The target was a DUF4248 domain-containing protein from Bacteroidales: MKTETTATSVNPKEMPETANSTRIQTYSKSQLATLYLPHIQSASARRTLRSWIAQNTELQAALAQTGYSEKAILLTPAQVGLFFKFLGEP

The starting binder was a nanobody, numbered sequentially along its chain, as was the target: EVQLVESGGGLVQAGGSLRLFCAASGFTFRSYNVAWLRQAPGKRREWVAYISSDGYTLYADSVRDRFTISRDNAKNTVSLQMNSLKPEDTAIYFCAAAEPGRGFNLGHEGAYVHWGQGTQVTVSS

Modelled complex:
Amino acid sequence: MKTETTATSVNPKEMPETANSTRIQTYSKSQLATLYLPHIQSASARRTLRSWIAQNTELQAALAQTGYSEKAILLTPAQVGLFFKFLGEP
Amino acid sequence: EVQLVESGGGLVQAGGSLRLFCAASGFTFRSYNVAWLRQAPGKRREWVAYISSDGYTLYADSVRDRFTISRDNAKNTVSLQMNSLKPEDTAIYFCAAAEPGRGFNLGHEGAYVHWGQGTQVTVSS
């Protein structure tokens, strides 16, 4: 008897669908940076996003109220919404 | 009286080098992020290089390792050193400034609030 679900463990770091992604949803910091900078190497895109955050005190204050952490890998939809509001949509 | 003025364009043979300059006046230049964009004949304007107000640089894949962007906040200038030039680098090159604290697709022209008039670079084969 063979159940054909070769279910591989779900990988929470799935690649974003680059063809359609400006929706507010969960993203990693790397995925969010790539939405803004789709032709830039991921590490460079993240560093650029960090630079933009550093230049925007309103975004910093808003993120602080959500418990935003530099160490977190994933951003909640609420946090992604703040990025879009204060940095502008990708 | 906000101005960005490009200079340094010209005709050069393939494999050659040029250095472009962008001189800024009338605004707090050191606070702005700056990019070079280019427009080849019959094509859309495309982003080439970017330098943040704190000096972090990015390059389009087509120019990485050949072009170097730098800024001198004391002189209110940005420069673009272009080495190993190819005929496909032929374009009008524009200097453009983006407000600090905004994220944006570097190729979206609406992100830039100040523009130069452009300088022509022509690379012959």

All structures and changes in binding described here were calculated, not measured.

## Mutant 1: L58S/G103P

L58S in CDR2 and G103P in CDR3 together gave weaker predicted binding than the starting nanobody, which remained the template (the best design so far). Binder L58 had rested against target T48, and G103 had formed a backbone-to-backbone hydrogen bond with target L87. Serine offers less packing surface and proline lacks a backbone NH, so either could have been responsible, but the mutant could not be placed reliably on the target.

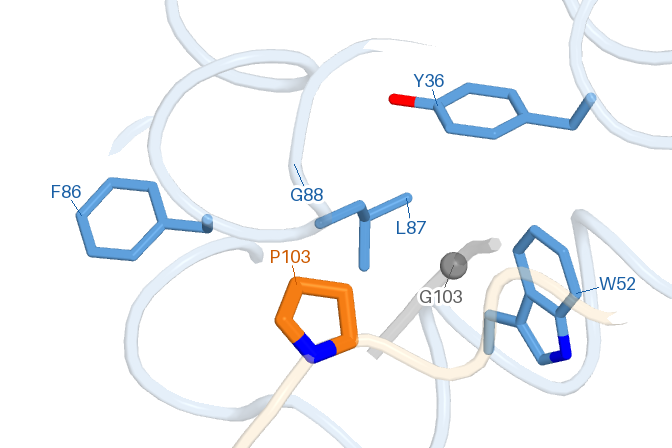
G103P near target W52, F86, L87 and G88, with the old residue in gray, the new one in orange and the target's residues in blue. In every panel, a dashed line is a polar contact in that particular model; the text goes by what most predictions agree on, which may be fewer bonds.

## Mutant 2: R102W

The CDR3 substitution R102W was disfavored by the calculation. Arginine had only grazed target W52, L87 and G88, and no dependable complex emerged with tryptophan. Such light contacts explain little, although a rigid ring may fit less easily than a flexible chain.

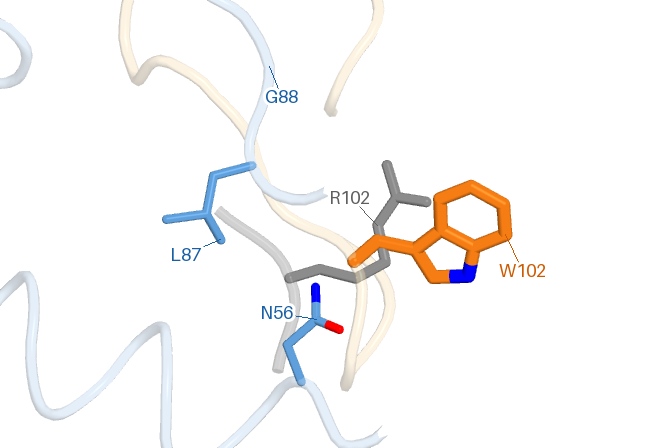
R102W beside target N56, L87 and G88.

## Mutant 3: F104P

With F104P in CDR3, the modelled interaction got weaker. Phenylalanine had made glancing contact with target Y36, L37 and W52, while the mutant's placement was uncertain. Proline both removes the aromatic ring and constrains the backbone, which may have distorted the loop next to binder G103.

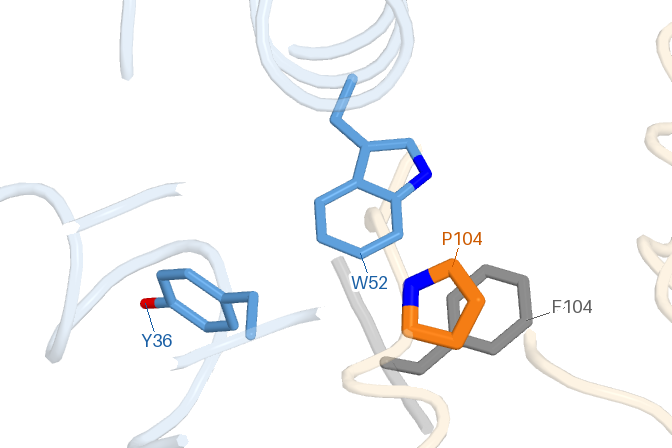
F104P with target Y36 and W52.

## Mutant 4: S53K

S53K, in CDR2, was computed to be unfavorable. The serine had been hydrogen-bonded to target Q55, whereas the lysine mutant had no well-defined binding mode. A long, positively charged side chain was probably a poor match for this spot.

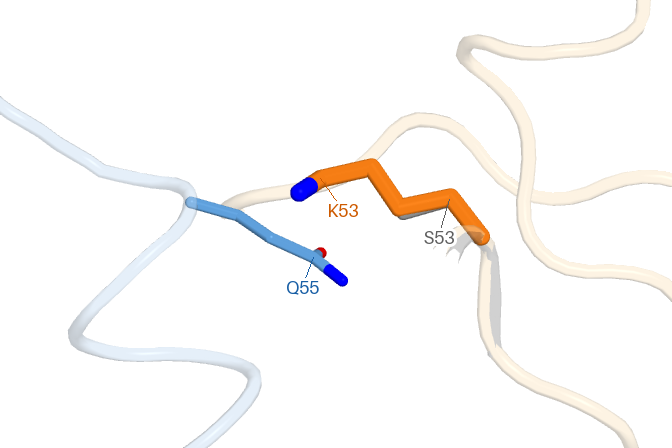
S53K near target Q55, with the mutant laid onto the template's pose.

## Mutant 5: R102Y

Predicted binding was weaker with R102Y. In place of arginine's faint contacts with target W52, L87 and G88, the model offered no trustworthy arrangement. Tyrosine thus echoed tryptophan, suggesting that this CDR3 position benefited from arginine's flexibility or charge more than from aromatic surface.

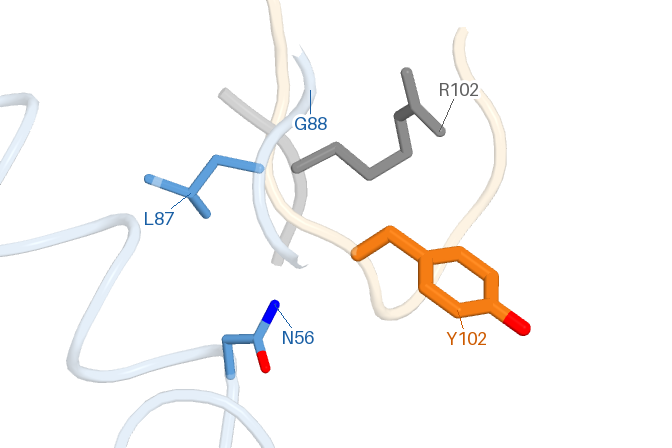
R102Y alongside target N56, L87 and G88.

## Mutant 6: S52G/L58N

The calculation disfavored the CDR2 pair S52G/L58N. Binder S52 had brushed target S51 and Q55, and L58 had packed against target T48; the new contacts could not be assigned. Both mutants with a polar residue at position 58 had now lost ground, hinting at a need for nonpolar surface, but neither isolated that substitution.

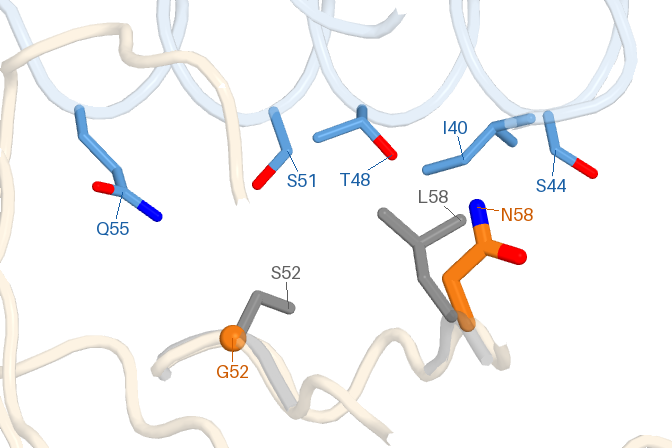
S52G/L58N among target I40, S44, T48, S51 and Q55.

## Mutant 7: Y59W/R102L

Combining Y59W in CDR2 with R102L in CDR3 weakened the modelled interaction. Both original residues had been peripheral, Y59 near target I40 and R102 near target W52, L87 and G88. With the mutant's geometry unresolved and the substitutions made together, the loss could not be traced to either.

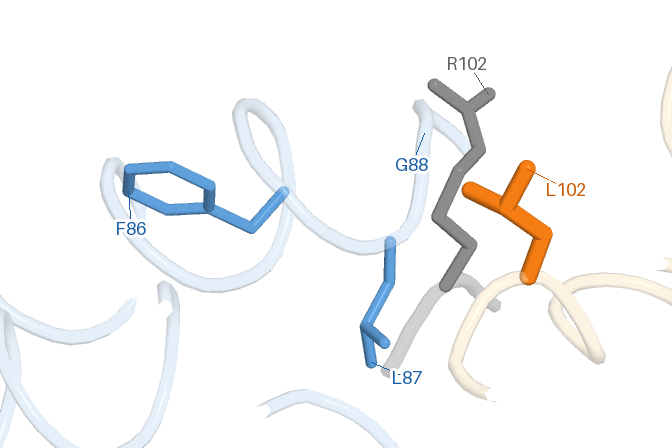
R102L next to target F86, L87 and G88.

## Mutant 8: N105M

N105M, in CDR3, made predicted binding much stronger, and this mutant became the template. Asparagine had scarcely reached target Y36 and P38, whereas methionine packed against P38. A proline ring presents a nonpolar face that is of little use to a polar amide. The longer, flexible, hydrophobic methionine plausibly gained by covering that face.

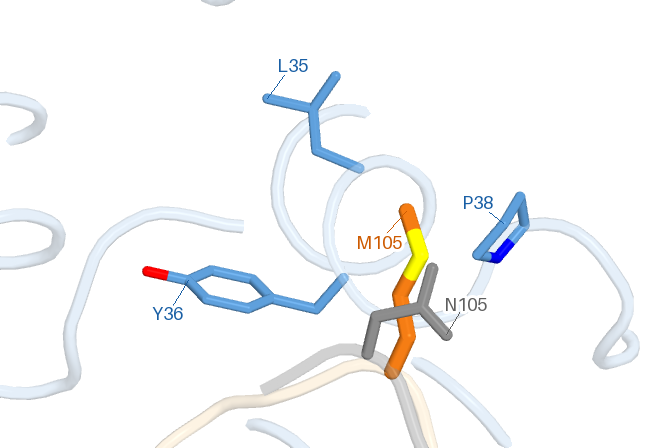
N105M with target L35, Y36 and P38.

## Mutant 9: S53G

S53G left predicted binding about the same and was not carried forward. The hydrogen bond to target Q55 gave way to a marginal contact, while binder Y50 gained packing against target T48. Either the serine's bond contributed little, or the new packing offset its loss.

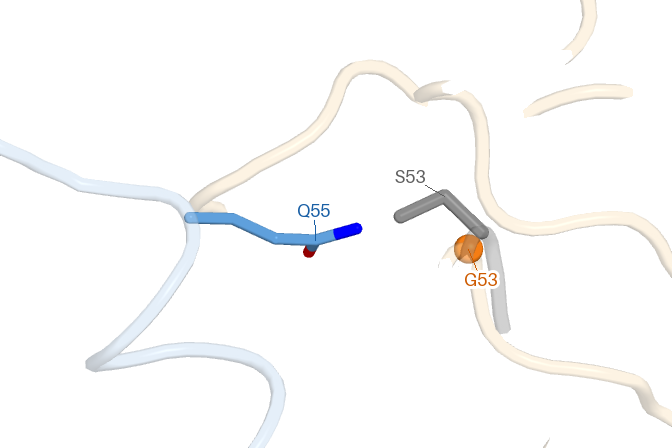
S53G beside target Q55.

## Mutant 10: T57I

The modelled interaction got weaker with T57I in CDR2. Neither threonine nor isoleucine touched the target consistently, so the contacts did not explain the result. An indirect effect on loop shape was possible.

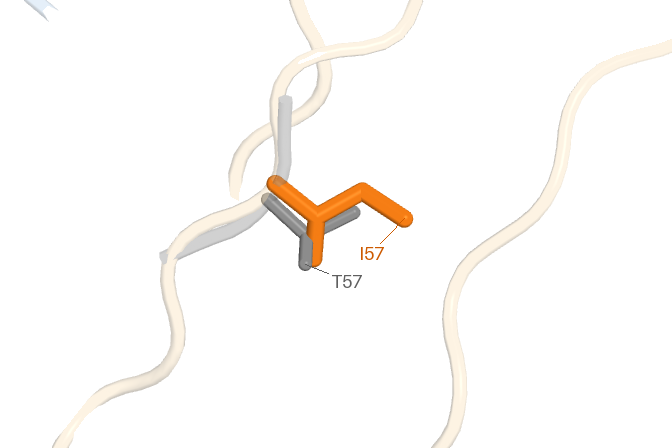
T57I, with no target residue close enough to be drawn.

## Mutant 11: M105A

M105A was computed to be unfavorable, and the template kept its methionine. Alanine gave up the packing against target P38, although its backbone formed a hydrogen bond with that of target Y36. The bond apparently did not compensate, supporting the idea that position 105 needed a side chain both nonpolar and long enough to reach P38.

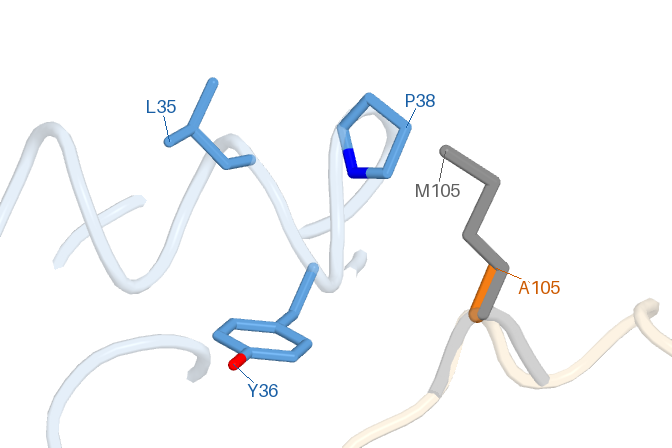
M105A near target L35, Y36 and P38.

## Mutant 12: Y56A/G101N

Predicted binding was much weaker with Y56A/G101N. In the template, Y56 of CDR2 had lain against target R47 and S51, and the G101 backbone in CDR3 had hydrogen-bonded to target Q55 and N56. The mutant yielded no reliable complex. Alanine may have removed too much packing surface, or asparagine may have crowded a close backbone approach that glycine allowed.

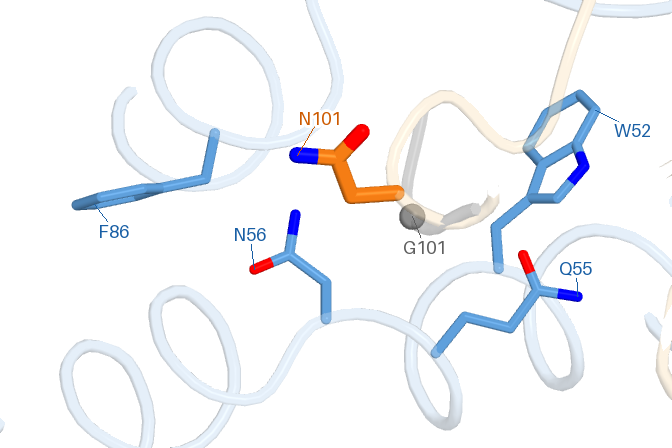
G101N laid onto the template's pose, with target W52, Q55, N56 and F86.

## Mutant 13: S53K

On the template carrying M105, S53K was strongly disfavored by the calculation. As before, serine had hydrogen-bonded to target Q55, and the lysine mutant could not be positioned with confidence. Because glycine had been tolerated here, the penalty more likely arose from lysine's charge or length than from losing the hydroxyl.

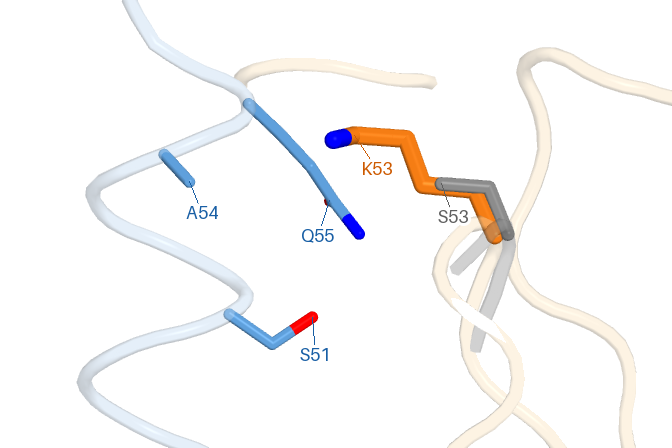
S53K superimposed on the template's pose, near target S51, A54 and Q55.

## Mutant 14: G110R

The calculation favored G110R in CDR3, which joined N105M in the template. Neither glycine nor arginine made a persistent contact with the target, but binder D54, over in CDR2, gained a salt bridge to target R47. The benefit may therefore have been indirect, by a route the contacts did not reveal.

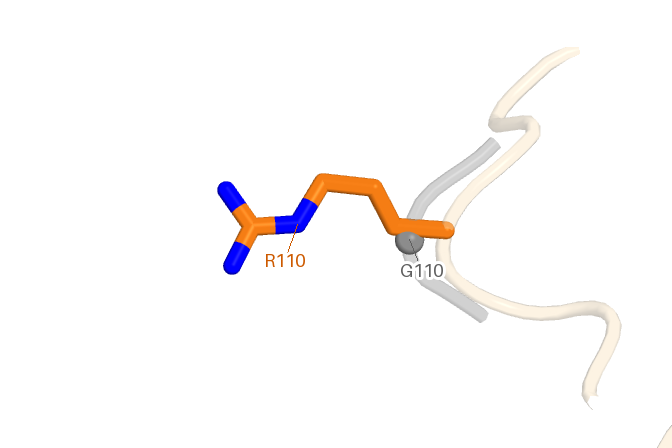
G110R, with no target residue near enough to appear.

## Mutant 15: S53L/Y56V

With S53L/Y56V the modelled interaction got stronger, and both CDR2 substitutions entered the template. Leucine packed against target Q55 where serine had made a hydrogen bond. Valine retained tyrosine's packing on target R47 but not its hydrogen bond to target S44. The binder's D54 salt bridge also disappeared, as did the packing of binder F104 against target W52.

Glutamine and arginine have hydrocarbon segments beneath their polar tips, and a good aliphatic fit to these may have outweighed the losses. Neither substitution was tested alone, so the gain belonged to the pair.

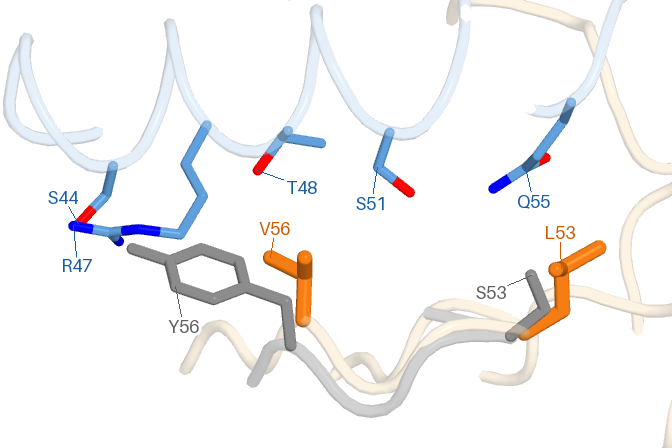
S53L/Y56V facing target S44, R47, T48, S51 and Q55.

## Mutant 16: L53I

L53I was computed to be roughly neutral, so leucine stayed. Isoleucine likewise packed against target Q55; binder Y50 gained packing with target T48, while binder P100 lost its packing with Q55. The position seemed to accept either branching pattern, with small adjustments elsewhere.

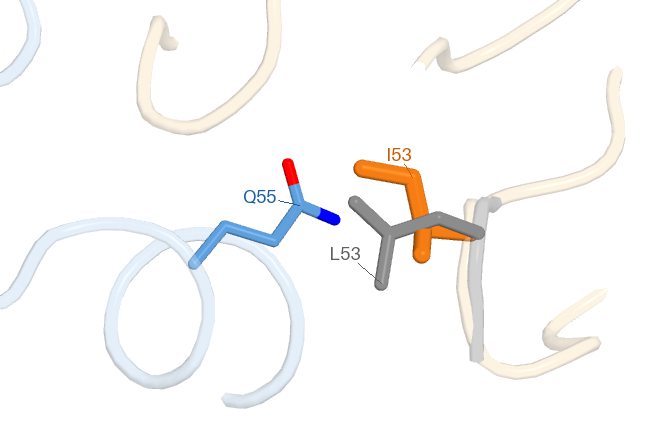
L53I next to target Q55.

## Mutant 17: R102I/G103S

The CDR3 pair R102I/G103S made predicted binding much weaker and was not kept. R102 had skimmed target W52, F86, L87 and G88, and G103 had held the backbone hydrogen bond to target L87. Where the mutant sat remained unclear. A β-branched residue followed by the loss of glycine could have disturbed the loop's conformation, but their separate effects were unknown.

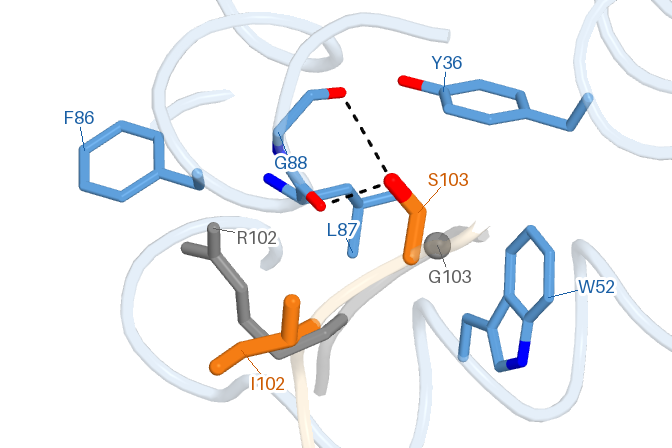
R102I/G103S with target Y36, W52, F86, L87 and G88.

## What the predictions favored

The best design was mutant 15, which carried S53L/Y56V/N105M/G110R and had much stronger predicted binding than the starting nanobody: EVQLVESGGGLVQAGGSLRLFCAASGFTFRSYNVAWLRQAPGKRREWVAYISLDGVTLYADSVRDRFTISRDNAKNTVSLQMNSLKPEDTAIYFCAAAEPGRGFMLGHERAYVHWGQGTQVTVSS

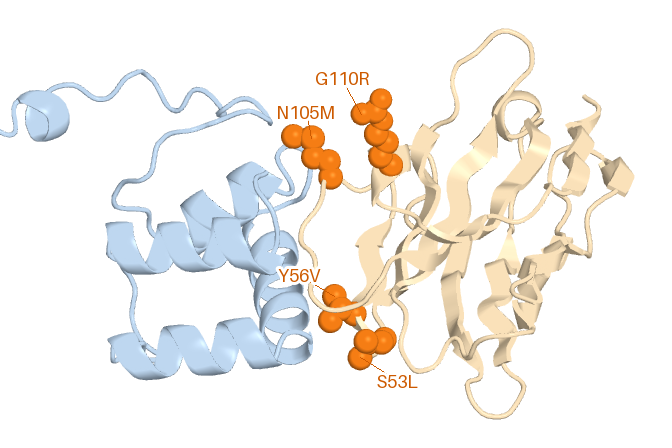
The whole final complex, with the target in pale blue, the binder in pale orange and the side chains that differ from the start as orange spheres.

In this confidently modelled interface, target Q55 was a hub, hydrogen-bonding to binder N33 and the G101 backbone and packing against binder L53 and P100. Further hydrogen bonds linked binder Y50 to target W52, binder S52 and D54 to target S51, and the binder's G101 and G103 backbones to target N56 and L87, respectively. Binder L106, M105 and framework W47 covered the target's nonpolar loop residues L37, P38 and I40. Along the target's helix, binder V56 met R47, and binder L58 met S44 and T48.

The predictions most clearly favored a long hydrophobic side chain at binder position 105. They also favored aliphatic residues at 53 and 56 in combination, and arginine at 110 despite its lack of steady contact. Keeping L58, G101 and G103 was supported too, though only by paired substitutions. The changes to avoid, according to the calculation, were lysine at 53, isoleucine at 57, tryptophan or tyrosine at 102, proline at 104, and a short or polar side chain at 105.